Designing a minibinder against a viral head-to-tail stopper

The target is a viral head-to-tail stopper protein. Its binding site is mostly strands and loops, mixing hydrophobic patches with lysines and arginines. All structures and binding outcomes here are computed predictions, not laboratory measurements.

The target sequence: MSVSETLTQEPEMSSTRKVQATNPHTGATTVRTSKSKVYTHALVVKQSAQESFILPAGTYTVPAKRVRGRHIRSYQTTLSFDEVVEAREESWAVWSFHTSYDAAAKAGRSEVSQSVTRNDEEKAIYGNLAAKRTPFIGDFEVVEVEVLDEGFNA

The starting binder, with 67 residues and three helices: RLFSIYADYRREIAAVYISDGGELSEDDAEELLRELRGLDPDGFADDEDEALREVYELAAEVYAERQ

Each round makes swaps in the parent, the best binder so far, and is judged against it.

What happens when the binder takes p.Tyr17Val and p.Glu35Ser? Predicted binding is far weaker, and the variant cannot be reliably placed. In the parent, Tyr17 on helix 1 rests against target Val67 and Arg68, while Glu35 on helix 2 pairs with target Lys65. Losing either the ring or the charge could be responsible.

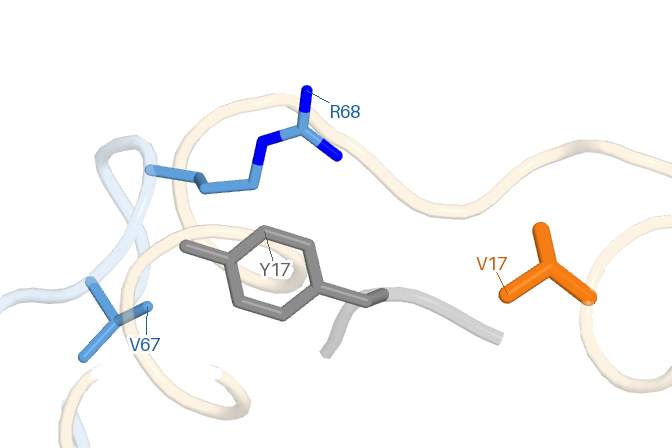
The p.Tyr17Val swap beside target Val67 and Arg68, with the old side chain gray, the new one orange and target residues blue. Only one of the repeated predictions is pictured each time, with dashes for its possible hydrogen bonds; the discussion ignores those that don't recur across predictions.

How about p.Arg1Asn with p.Asp8Leu? These make predicted binding much weaker, leaving no dependable pose. Binder Arg1 only grazes target Glu83, whereas Asp8 on helix 1 lies against target Tyr75. Leucine might seem suited to an aromatic neighbour, and the contacts do not explain the loss.

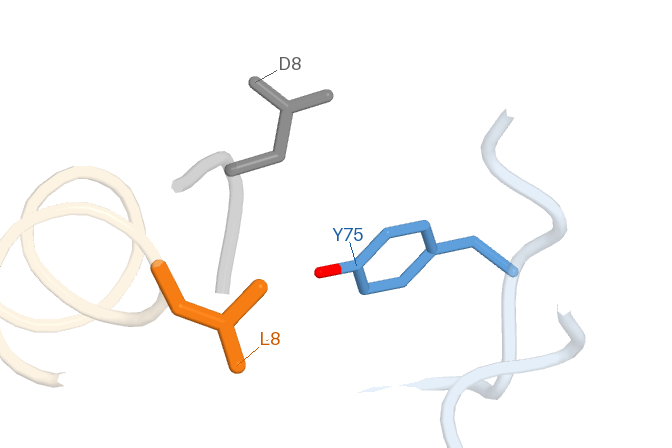
The p.Asp8Leu swap beside target Tyr75.

What does p.Glu35Asp do alone? Predicted binding becomes far weaker, and the placement uncertain. Aspartate keeps the charge that pairs with target Lys65 but is a carbon shorter and less comfortable in helices. Charge alone apparently is not enough.

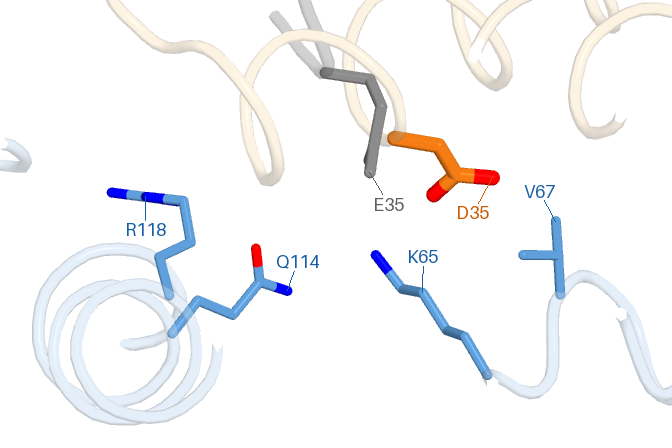
The p.Glu35Asp swap with target Lys65, Val67, Gln114 and Arg118.

Where do p.Val16Ile and p.Asp47Asn lead? To stronger predicted binding, and both enter the parent. On helix 1, isoleucine keeps valine's contacts with target Val67, Arg68 and Arg70 and also reaches Ile72. Binder loop residue 47 merely shifts from brushing target Val31 to brushing Thr30. Elsewhere, binder Ile5 gains target Tyr60 and Leu79. Fuller hydrophobic packing is a plausible cause, though neither swap is tested alone.

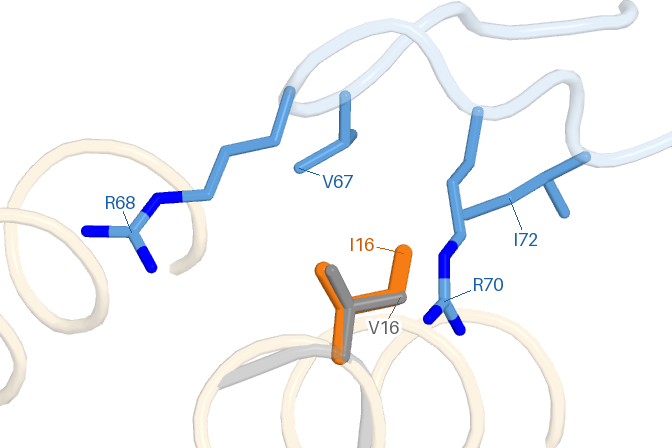
The p.Val16Ile swap among target Val67, Arg68, Arg70 and Ile72.

What comes of p.Ser19Lys? Predicted binding is stronger, so the lysine is carried forward. Neither residue at this binder loop position touches the target consistently, so direct contacts cannot account for the gain.

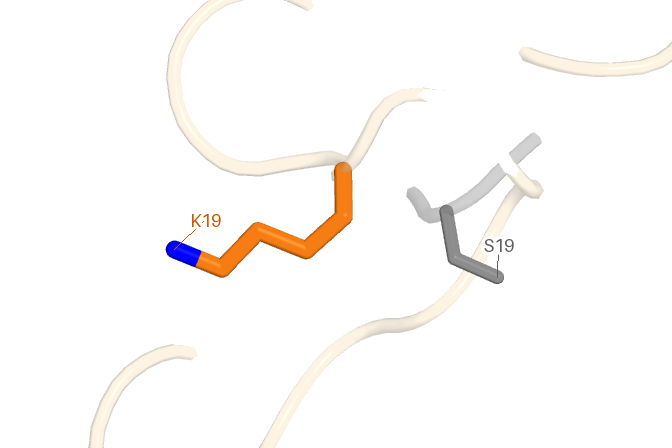
The p.Ser19Lys swap, with no target residue nearby.

How do p.Glu12Phe and p.Ile13Trp fare on helix 1? Predicted binding is much weaker. Binder residue 12 moves from target Ile72 to Tyr75, while residue 13 keeps target Lys65 and Val67 but loses Ile72. The binder shifts, breaking the backbone hydrogen bond from its Ile5 to target Tyr75. Together, the rings may be too bulky.

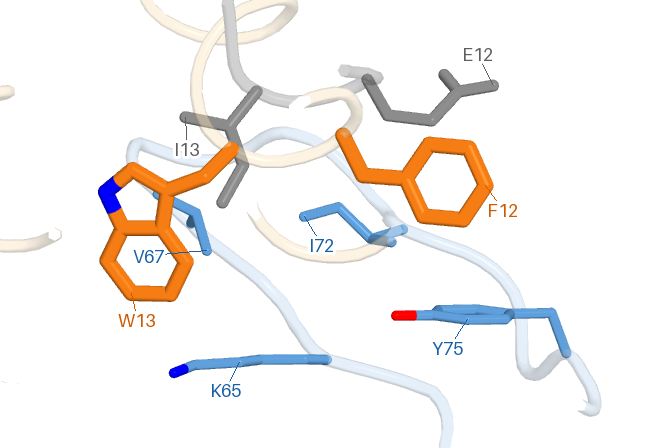
The p.Glu12Phe and p.Ile13Trp swaps with target Lys65, Val67, Ile72 and Tyr75.

What about reversing a charge with p.Glu57Arg? Predicted binding is essentially unchanged, and the parent stays. This helix 3 position has no lasting contact with the target with either side chain, which probably explains its tolerance.

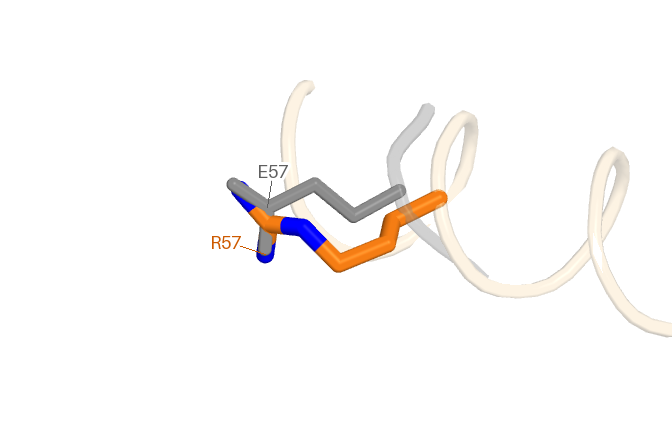
The p.Glu57Arg swap, with no target residue nearby.

What follows from p.Arg37Ala and p.Asp49Ser? Far weaker predicted binding, without a trustworthy pose. The parent's Arg37, on helix 2, lies against target Trp95 and hydrogen-bonds to its backbone. Its Asp49, on helix 3, forms a salt bridge with target Arg32 and hydrogen-bonds to Thr33. Small neutral replacements presumably cannot hold these anchors.

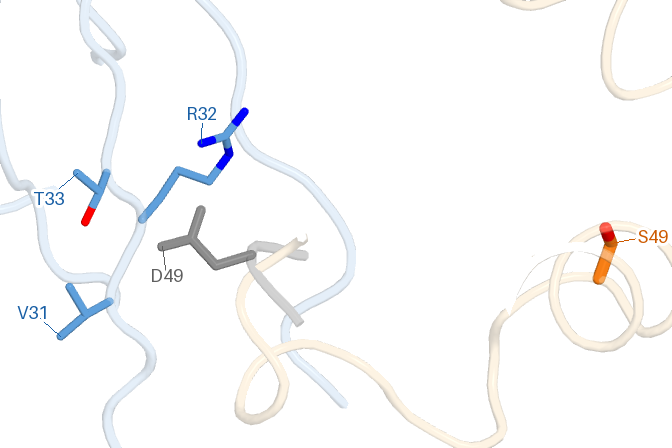
The p.Asp49Ser swap beside target Val31, Arg32 and Thr33.

And p.Pro41Asp with p.Glu48Asp? Binding is predicted to be weaker. Binder loop residue 41 keeps target Phe136 but loses Trp95 and Arg118. On helix 3, the shortened acid retains its salt bridge to target Arg32 but gives up Ser96 and the hydrogen bond to Phe97's backbone. Shape and reach seem to matter alongside charge.

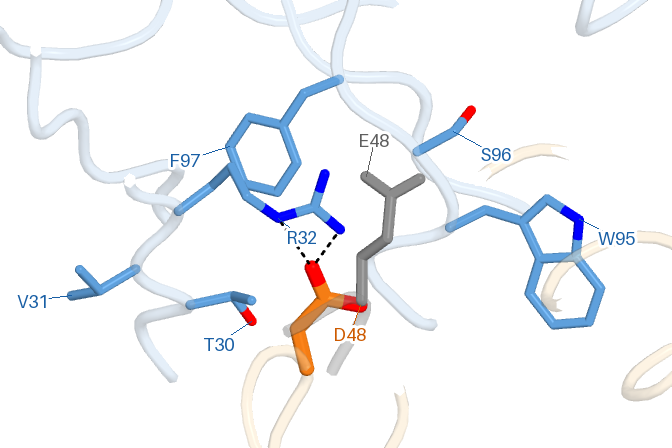
The p.Glu48Asp swap near target Arg32, Trp95, Ser96 and Phe97.

What is the effect of p.Tyr6Val and p.Glu31Trp? They leave predicted binding far weaker. On helix 1, valine loses tyrosine's packing against target Val62 and Ile125. On helix 2, tryptophan trades a salt bridge with target Arg68 for contacts with Val67, Arg68 and Gln114. The binder repositions, and its new contacts apparently fail to repay those lost.

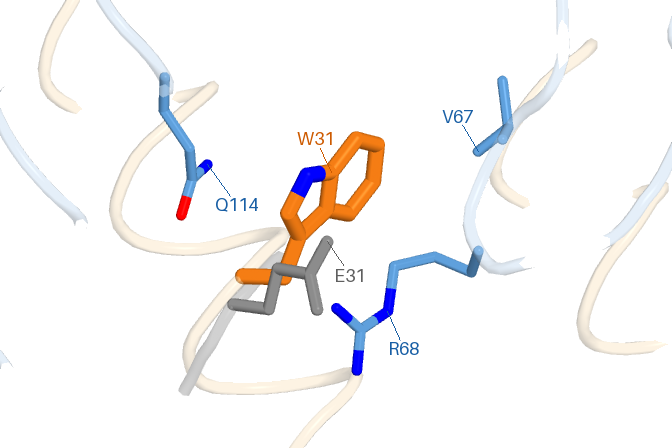
The p.Glu31Trp swap with target Val67, Arg68 and Gln114.

How does the parent respond to p.Tyr17Ser and p.Asp46Thr? With much weaker predicted binding. Serine hydrogen-bonds to target Arg68 but lacks the ring's packing there and against Val67. In the binder loop, threonine loses aspartate's hydrogen bond to target Gln47 and its fit against Ala93 and Trp95. Either loss could matter.

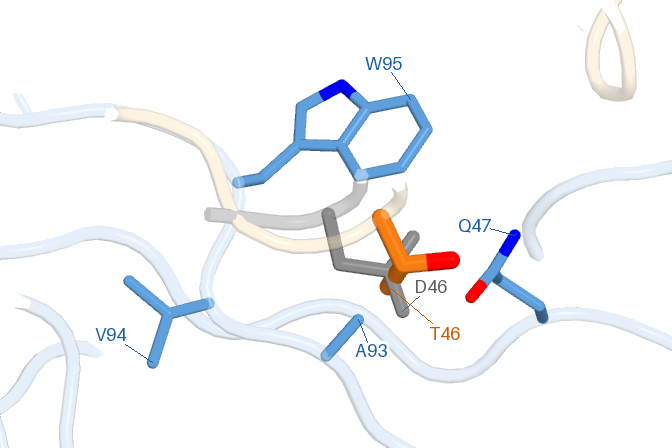
The p.Asp46Thr swap near target Gln47, Ala93, Val94 and Trp95.

What if p.Ile16Thr accompanies p.Leu52Phe? Predicted binding turns far weaker. Binder Thr16 keeps target Val67 and Arg70 but loses Arg68 and Ile72, while Phe52 on helix 3 settles against target Arg32, which leucine only skims. A smaller, polar residue 16 may suit its patch poorly, though the phenylalanine could also contribute.

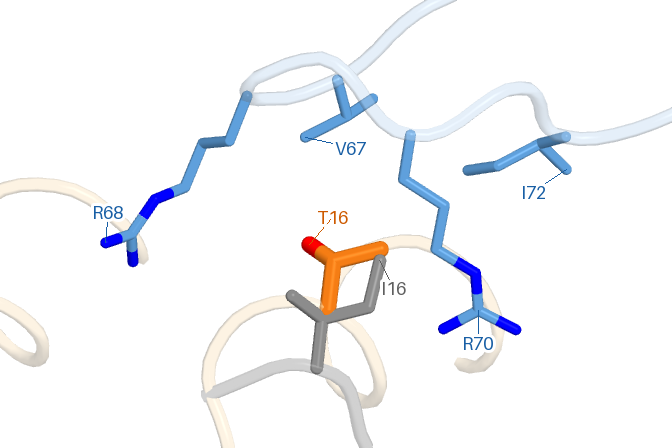
The p.Ile16Thr swap among target Val67, Arg68, Arg70 and Ile72.

What does removing a hydroxyl with p.Tyr17Phe do? Predicted binding is far weaker, and no reliable pose emerges. The parent's tyrosine lies against target Val67 and Arg68, as phenylalanine seemingly could. Since the valine and serine variants also fare badly, the whole tyrosine may be needed, although its contacts do not reveal why.

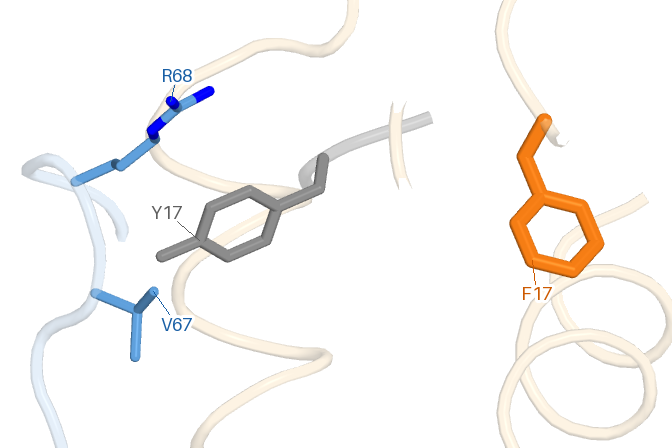
The p.Tyr17Phe swap beside target Val67 and Arg68.

How about p.Glu35Gln and p.Asp49Ile? Much weaker predicted binding results, with the placement unresolved. Both swaps remove acids, the partners of target Lys65 and Arg32 respectively, and isoleucine's side chain cannot hydrogen-bond to target Thr33. Lost polar pairing is a likely cause, but each swap's share is unknown.

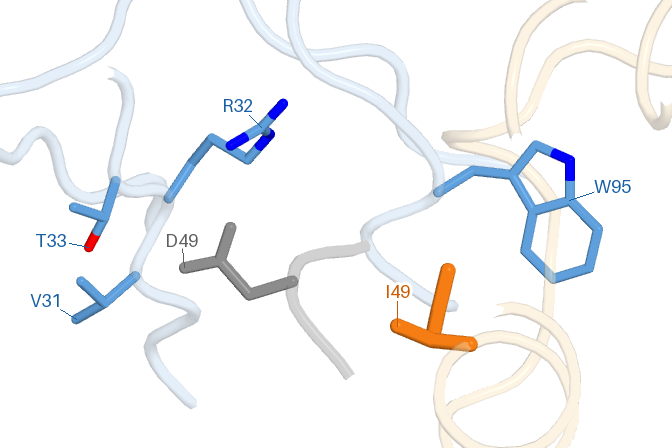
The p.Asp49Ile swap near target Val31, Arg32, Thr33 and Trp95.

What happens with p.Leu52Glu? Predicted binding is far weaker, with no dependable pose. Binder Leu52 hardly meets target Arg32, and an acid might be expected to suit that neighbour. The contacts offer no explanation; perhaps leucine supports the binder's own fold.

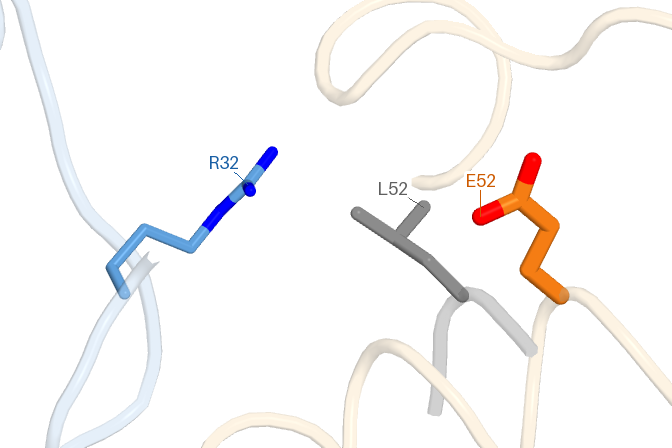
The p.Leu52Glu swap beside target Arg32.

Where do p.Tyr9Gln and p.Tyr56Arg take the design? Predicted binding is stronger, and both join the parent. On helix 1, glutamine gives up target Val62 and Ile72 but preserves packing against Lys65 and Tyr75 and the backbone-mediated hydrogen bonds with Pro63 and Tyr75. Binder Ile5 picks up target Val62. Residue 56, on helix 3, makes no persistent target contact before or after. The ring at binder position 9 seems dispensable, but either swap could supply the gain.

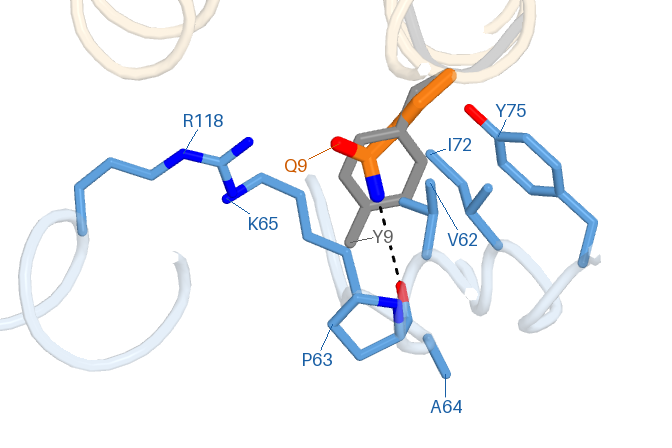
The p.Tyr9Gln swap near target Val62, Pro63, Lys65, Ile72 and Tyr75.

What do p.Arg37Asp and p.Asn47Tyr bring? Far weaker predicted binding, and an uncertain placement. A short acid probably cannot reproduce arginine's hold on target Trp95, consistent with the alanine variant. Binder Asn47 only brushes target Thr30 and Val31, but a bulky tyrosine there may also cost something.

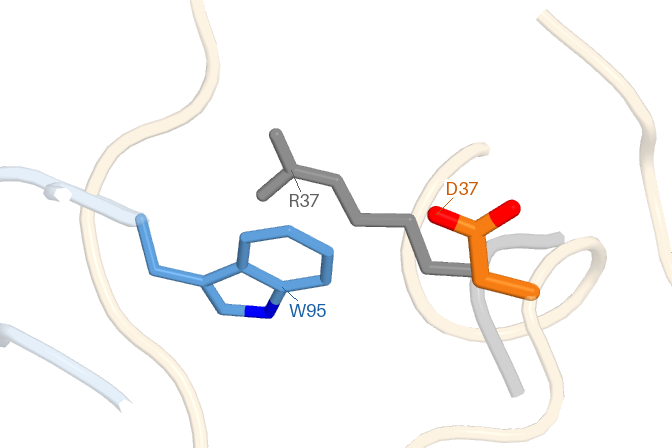
The p.Arg37Asp swap beside target Trp95.

The best design carries p.Tyr9Gln, p.Val16Ile, p.Ser19Lys, p.Asp47Asn and p.Tyr56Arg. Its predicted binding is far stronger than the starting binder's, and its interface is modelled with confidence.

Its sequence: RLFSIYADQRREIAAIYIKDGGELSEDDAEELLRELRGLDPDGFADNEDEALREVRELAAEVYAERQ

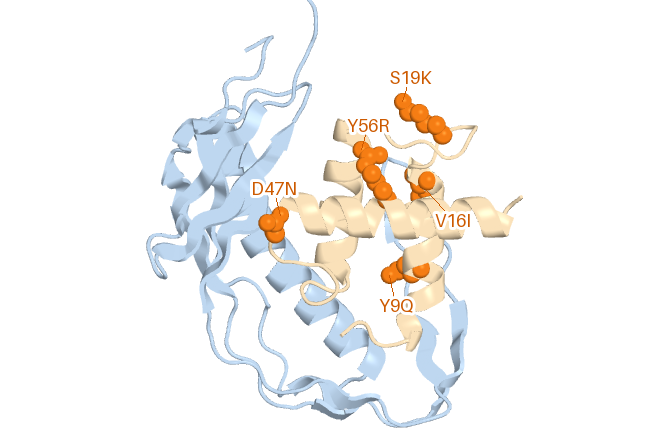
The final complex, with the target pale blue, the binder pale orange and side chains that differ from the start as orange spheres.

What, then, does this target want? Along binder helix 1, the predictions favor close hydrophobic packing: Ile5 and Tyr6 around target Val62, and Ile13, Ile16 and Tyr17 around target Val67. Binder position 9 can be glutamine, which keeps the hydrogen bonds there.

Elsewhere they favor acids facing the target's basic residues: binder Asp28 and Glu31 at target Arg68, and binder Glu30, Glu48 and Asp49 at target Arg32. Binder Arg37 and Asp46 hold the region around target Trp95. Binder Glu35 and Leu52 are also worth keeping, although in the best design the former touches target Val67 without its Lys65 salt bridge and the latter makes no steady contact.

The predictions discourage shortening or neutralizing the interface acids tested, replacing binder Tyr17 or Arg37, and putting large rings at positions 12 and 13 together. Much of that evidence comes from paired swaps, but the single swaps at 17 and 35 show that even conservative changes can make predicted binding far weaker.